Mutations in a minibinder designed against a flavin reductase family protein

The target was a flavin reductase family protein from an Alphaproteobacteria bacterium. Its sequence was: MTDQPAIDSRAYRDTLGRMPTGVTIITTCNEAGERAGATVGSFTSLSLDPPLVQFSLDKTAICHPQFVESSHFAINVLAEDQTDLSGVFASKKDRPWDELSLIAGEKSAAPLLAGCVAYIECAHEATYPGGDHDIFVGRVLSLRIEGLDRRPLLFFGGAYHRLDTDVIA

The site included a helix bearing S9, R10, R13 and L16, a patch around F155 and Y160, strand residues A38, T39 and D58, and the stretch from G87 to K93. The starting binder had 72 residues in three helices: SEEEEESKELKEELEEELEDLKEYYEERGLLEDEKAKDIIEEFEEKLEEAEKRGKLTREEFNNIIAQRMFMQ

Structure prediction before any mutation:
Amino acid sequence: MTDQPAIDSRAYRDTLGRMPTGVTIITTCNEAGERAGATVGSFTSLSLDPPLVQFSLDKTAICHPQFVESSHFAINVLAEDQTDLSGVFASKKDRPWDELSLIAGEKSAAPLLAGCVAYIECAHEATYPGGDHDIFVGRVLSLRIEGLDRRPLLFFGGAYHRLDTDVIA
Amino acid sequence: SEEEEESKELKEELEEELEDLKEYYEERGLLEDEKAKDIIEEFEEKLEEAEKRGKLTREEFNNIIAQRMFMQ
Repeated sequence: MTDQPAIDSRAYRDTLGRMPTGVTIITTCNEAGERAGATVGSFTSLSLDPPLVQFSLDKTAICHPQFVESSHFAINVLAEDQTDLSGVFASKKDRPWDELSLIAGEKSAAPLLAGCVAYIECAHEATYPGGDHDIFVGRVLSLRIEGLDRRPLLFFGGAYHRLDTDVIA
Repeated sequence: SEEEEESKELKEELEEELEDLKEYYEERGLLEDEKAKDIIEEFEEKLEEAEKRGKLTREEFNNIIAQRMFMQ
């Protein structure tokens, strides 16, 4: 028996949204060349030695089985001008892969999305359960920073933001 | 004006996104799931707020779509 009241889903999201994040799109492909990708705000570092990163993905997401089965994936760190791309990969619609500008990875077959701030290519190290999500751990194979003058896309308070370059006002 | 035309198109697109979300849950038998219902309700509220303002900008549209990050 549980005597504790359920945590309200909206309160959970509103509260967690007070913590600013970057925005990433995780991408992969299978041996048949079929691509998958999803926008997530859950990406974070995990370990320096070995070099590990992590993200979580809802078990009901259309692309979830493709990530479970993946041998590799890439983290595409979005730039401030990529809000439309973020929306495409957050939707339930088919991804317009043929219309997107893709670049080749250095250490994996995962498609990289042009224009990002940085790319992290990973081997799929492990997957762990996390409630209604699974936690994906990647072992870093390649790190690349694109243009030191590219500015990141931020998410805070339920909205996209740009990084201020001068001072905190 | 161009802003009024774009706003109308964005509202139509947002309504389409809501219907896609409902279909997504319906196909999976999740329409009665409390998490799914909360998500749909929040989306509907955001759409209503945009309609009450009378104009929807690309920035506001993008922010509403961004709420779906927590659904993934």

All structures and binding outcomes described here were computed, not measured. Mutations always refer to the binder.

The first candidate, carrying E17R, A66Y and F70N, plausibly bound worse than the starting design in the prediction. It could not be placed reliably. Originally E17 paired with target K93, A66 lay against target F155 and Y160, and F70 against target R13. Charge reversal, crowding or lost packing could each have contributed.

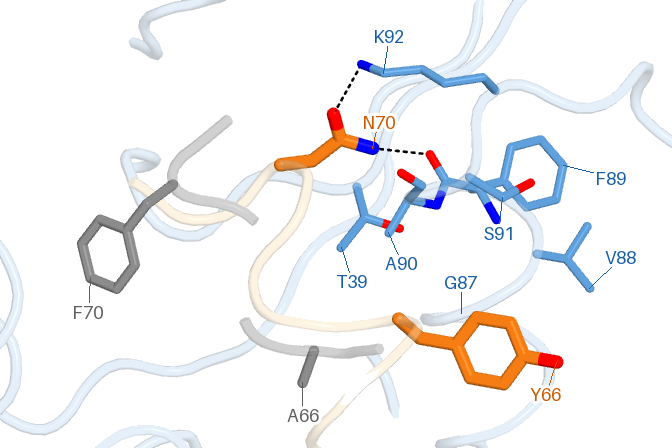
A66Y and F70N with target T39 and G87 to K92; in close-ups, old side chains are gray, new ones orange and target residues blue. Throughout, dashed lines are the polar contacts of just the one model drawn; the text counts only contacts that most of the models share.

With L21K, K35N and Q72N, the model suggested the binder may well have bound less avidly. Its placement was uncertain. L21 had grazed target K92, and Q72 had hydrogen-bonded to target backbone. Removing the K35 salt bridges to target D58 and D132 was one possible cost.

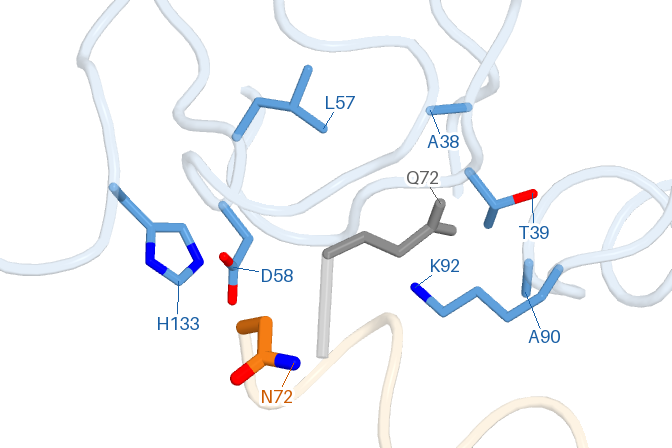
Q72N overlaid on the earlier pose, with target A38, T39, D58 and H133.

The predicted binding of the single Q72N variant paralleled that of the starting design, which was retained. The shorter terminal amide kept hydrogen bonds to the backbone of target T39 and D58 but gave up target F89 and A90. The previous decline therefore probably involved L21K or K35N.

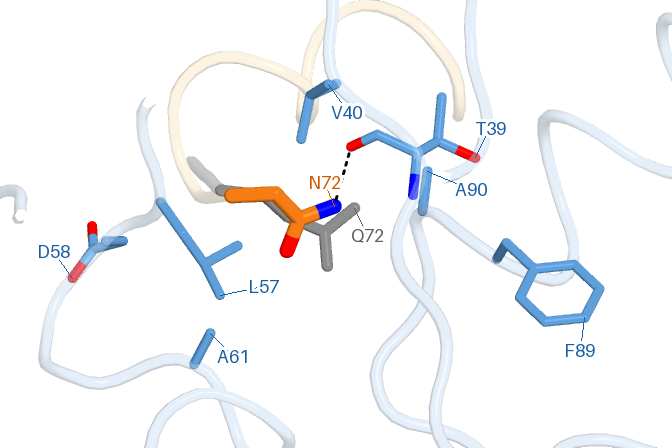
Q72N with target T39, D58, F89 and A90.

When D38A, I39R and E42K were introduced, predicted binding declined. No dependable complex emerged. D38 had rested on target S9, I39 had grazed target R13, and E42 had formed a salt bridge with that arginine. Replacing acids and adding bases near target R10 and R13 was probably unfavorable.

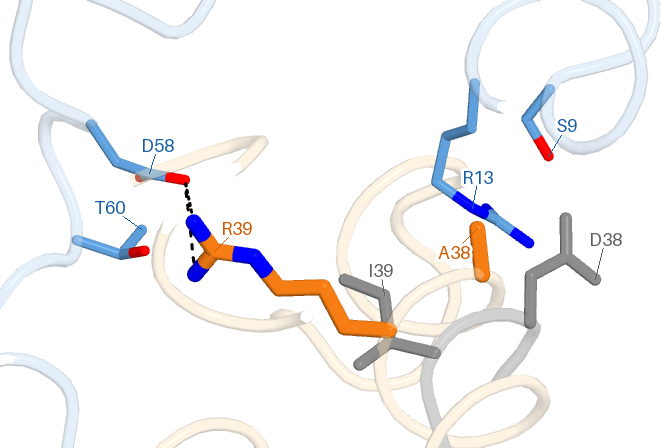
D38A and I39R with target S9, R13, D58 and T60.

With L30Q, the binder plausibly bound the same in the model, and the mutation was set aside. Leucine and glutamine alike only brushed target T60 from this loop position.

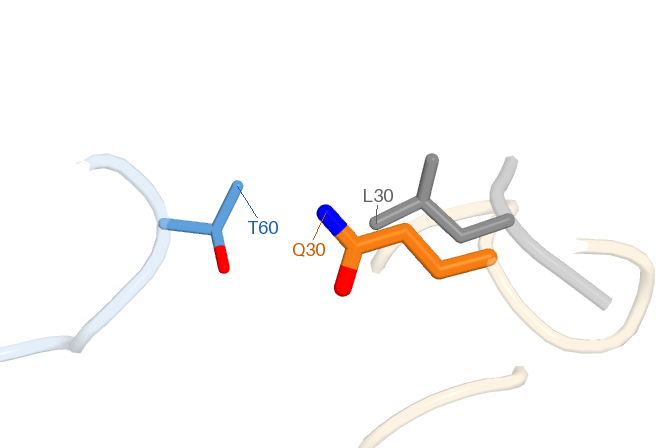
L30Q with target T60.

With E41A, N63I and I65Y, the predictions suggested less avid binding. The binder's position was unresolved. E41 had scarcely reached target R10, whereas N63 had hydrogen-bonded to the target Y160 backbone and I65 had rested on target G87. Isoleucine lacks the amide for that bond, and tyrosine may have been too bulky.

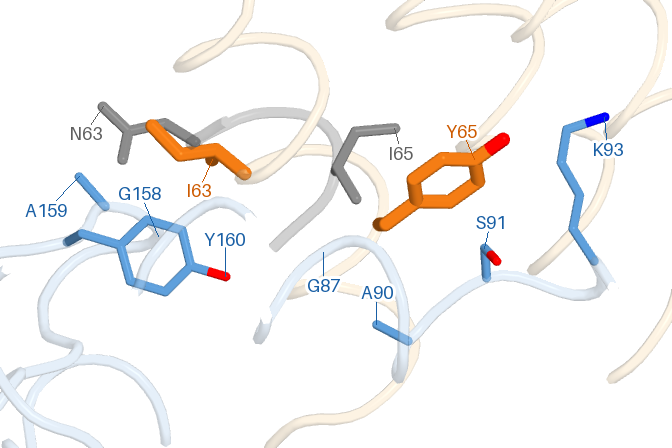
N63I and I65Y with target G87, A90, A159 and Y160.

The A66G, F70W and Q72N variant outperformed the starting design in predicted binding and became the best design so far. The larger W70 ring kept target R13 and reached L16. N72 now lay against target A38 and added hydrogen bonds to K92 and H133. G66 largely withdrew from target F155 and Y160, and binder E16 lost its salt bridge to target K93. Since Q72N alone had been neutral, the gain apparently needed at least one other mutation.

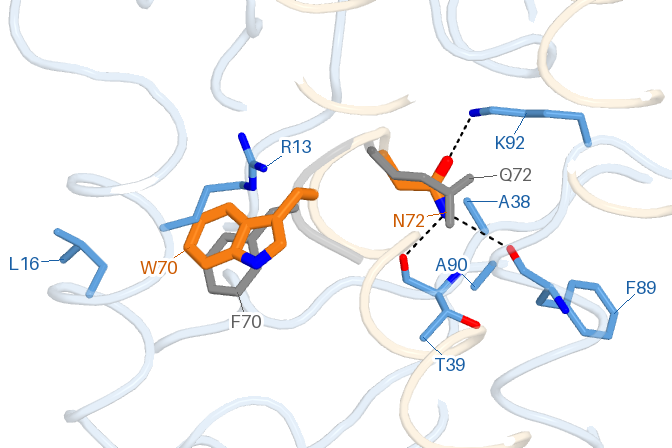
Q72N and F70W with target R13, L16, A38, T39 and K92.

When Y24F was introduced, predicted binding held steady, and tyrosine was kept. The hydrogen bond to the target T60 backbone disappeared, but the ring lay against target T60, I62 and K92, suggesting that the hydroxyl was dispensable.

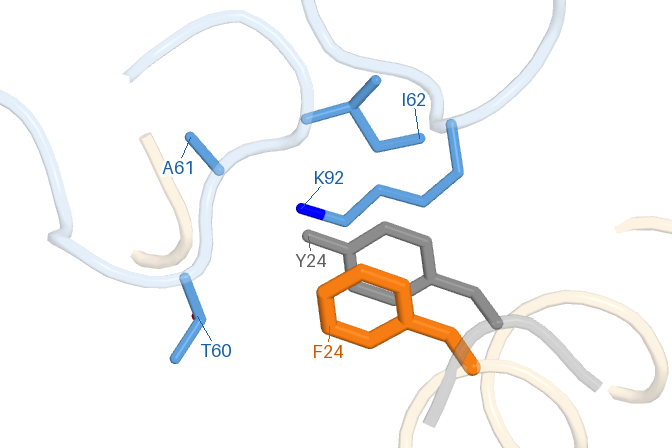
Y24F with target T60, I62 and K92.

With R68Q, the binder plausibly bound better in the model, and this became the best design so far. Both side chains contacted target A90, so the gain may have come from removing a positive charge near target K92. Binder L21 also settled against K92 and M69 against target Y160, although Q67 lost its hydrogen bond to target G158.

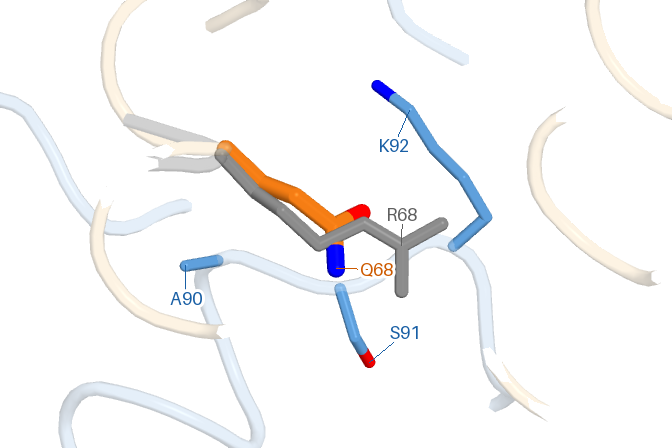
R68Q with target A90, S91 and K92.

With Y24F, D38E and E42K, the binder was expected to bind far less avidly. F24 lost the bond to target T60, as before. D38 had by now formed salt bridges with target R10 and R13, but the longer E38 held only S9. K42 abandoned both arginines. As Y24F had been tolerated, the disrupted charge pairing was the likelier cause.

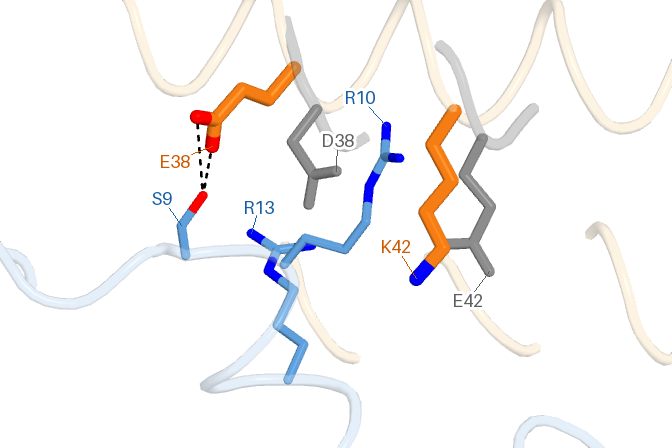
D38E and E42K with target S9, R10 and R13.

The L30Q, E41I and E45D variant outperformed the best design so far in predicted binding and replaced it. Its local contacts did not explain this: Q30 loosened from target T60, while I41 and D45 left target R10, giving up the E45 salt bridge. Elsewhere, binder Q67 gained hydrogen bonds to target R13 and G158, possibly an indirect benefit.

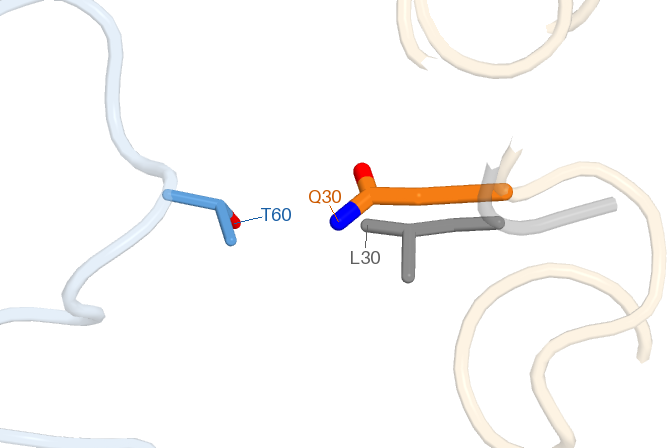
L30Q with target T60.

When Y25L, Q68K and W70R were introduced, predicted binding declined sharply. No trustworthy arrangement was found. Y25 had made no lasting target contact. K68 restored a positive charge where glutamine had met target A90, and R70 replaced the ring covering target R13 and L16 with a potentially repulsive cation.

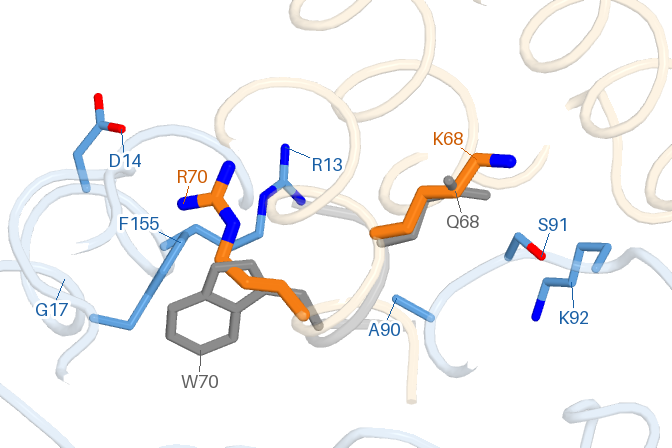
W70R and Q68K with target R13, A90, K92 and F155.

With K22L, F61K and I65M, modelled binding was plausibly the same, and none was kept. L22 newly reached target R13, M65 extended from target G87 to S91, and position 61 remained out of contact. The binder shifted, exchanging the E17 and D20 salt bridges to target K93 for E19 bridges to target R10 and R13, perhaps an even trade.

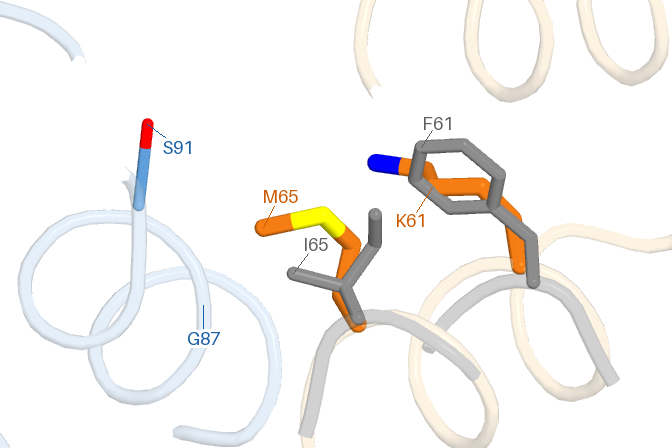
I65M and F61K with target G87 and S91.

With K8R, K11L and Q67E, the calculation indicated that the binder may well have bound less avidly. Positions 8 and 11 stayed clear of the target. E67 lay against target F155 and G158 but lacked glutamine's hydrogen bonds to R13 and G158; a carboxylate cannot donate to a backbone carbonyl. The binder again shifted from target K93 toward the arginines.

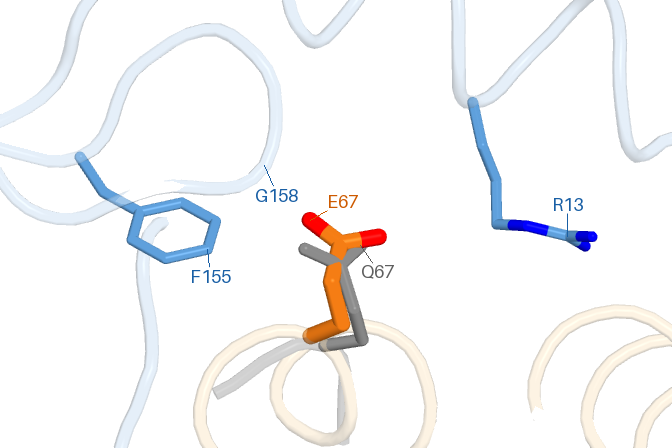
Q67E with target R13, F155 and G158.

The D38E, W70F and N72Q variant underperformed the best design so far in predicted binding. E38 lost the hold that aspartate had on target S9, R10 and R13, and F70 kept R13 but not L16. Q72 retained target D58 and F89 but released A38, T39, A90 and H133. The binder also slid off target K93, and no single cause could be separated.

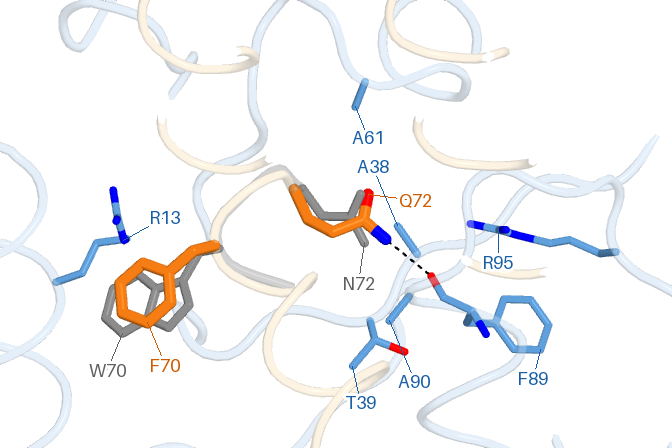
N72Q and W70F with target R13, A38, T39, F89 and A90.

When D38E, Q67M and Q68K were introduced, predicted binding fell steeply. E38 again lost its contacts, and nonpolar M67 only skimmed target F155 and G158, without the former hydrogen bonds. K68 touched target A90 and S91, but its charge may have been unwelcome. The shifted binder gained salt bridges to target R13 and D58 while losing those to K93.

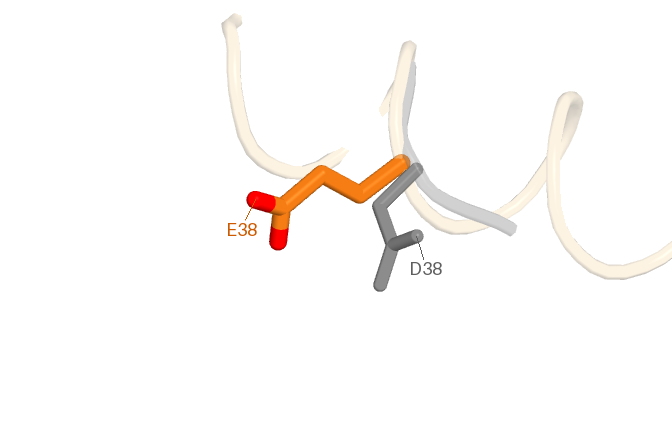
D38E, with the old binder overlaid on the new pose and no target residues drawn.

With R28I, E34T and D38E, the binder plausibly bound worse in the model. R28 had hydrogen-bonded to the backbone of target T60, E34 to that of target S9, and D38 had engaged target S9, R10 and R13. None of the replacements stayed in contact, and binder Q67 lost its bond to target R13.

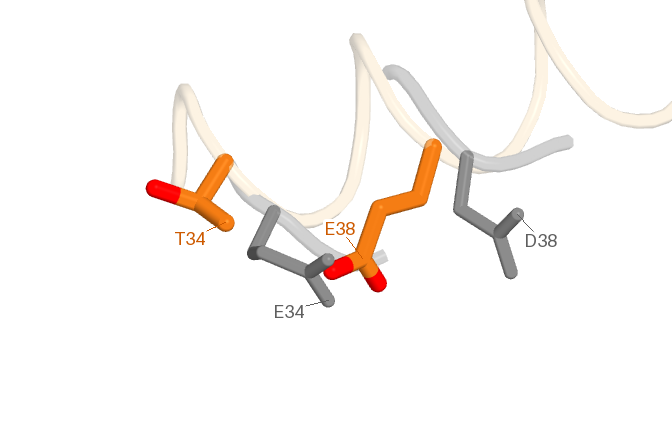
D38E and E34T, with the old binder overlaid on the new pose and no target residues drawn.

The best design overall carried L30Q, E41I, E45D, A66G, R68Q, F70W and Q72N. It was predicted to bind far better than the starting design, with a confidently modelled interface. Its sequence was: SEEEEESKELKEELEEELEDLKEYYEERGQLEDEKAKDIIIEFEDKLEEAEKRGKLTREEFNNIIGQQMWMN

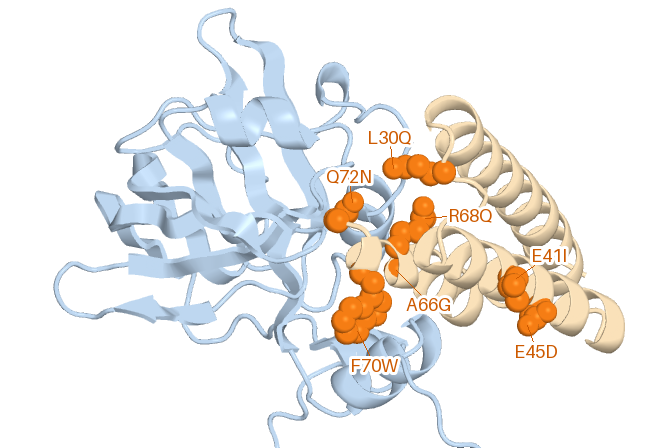
The final complex, with the target pale blue, the binder pale orange and side chains differing from the start as orange spheres.

The predictions favored acids at binder positions 38 and 42, facing target R10 and R13, with aspartate at 38. Every candidate containing D38E fared worse, although it was never tested alone. On the third helix they favored tryptophan at 70 over target R13 and L16, a hydrogen-bonding glutamine at 67, an uncharged glutamine at 68, and a terminal N72 bonded to target backbone. Of these, only Q68 was shown to help in isolation.

The modelled interface also rested on binder K35 paired with target D58 and D132, E17 and D20 with target K93, N62 and N63 beside target Y160, and nonpolar M69 against target T39, F155 and Y160. Either tyrosine or phenylalanine served at 24. The predictions disfavored candidates with positive charge at 42, 68 or 70, tyrosine at 65 or 66, or side chains that gave up the polar contacts at 28, 34 and 63, though most of this evidence came from combined mutations.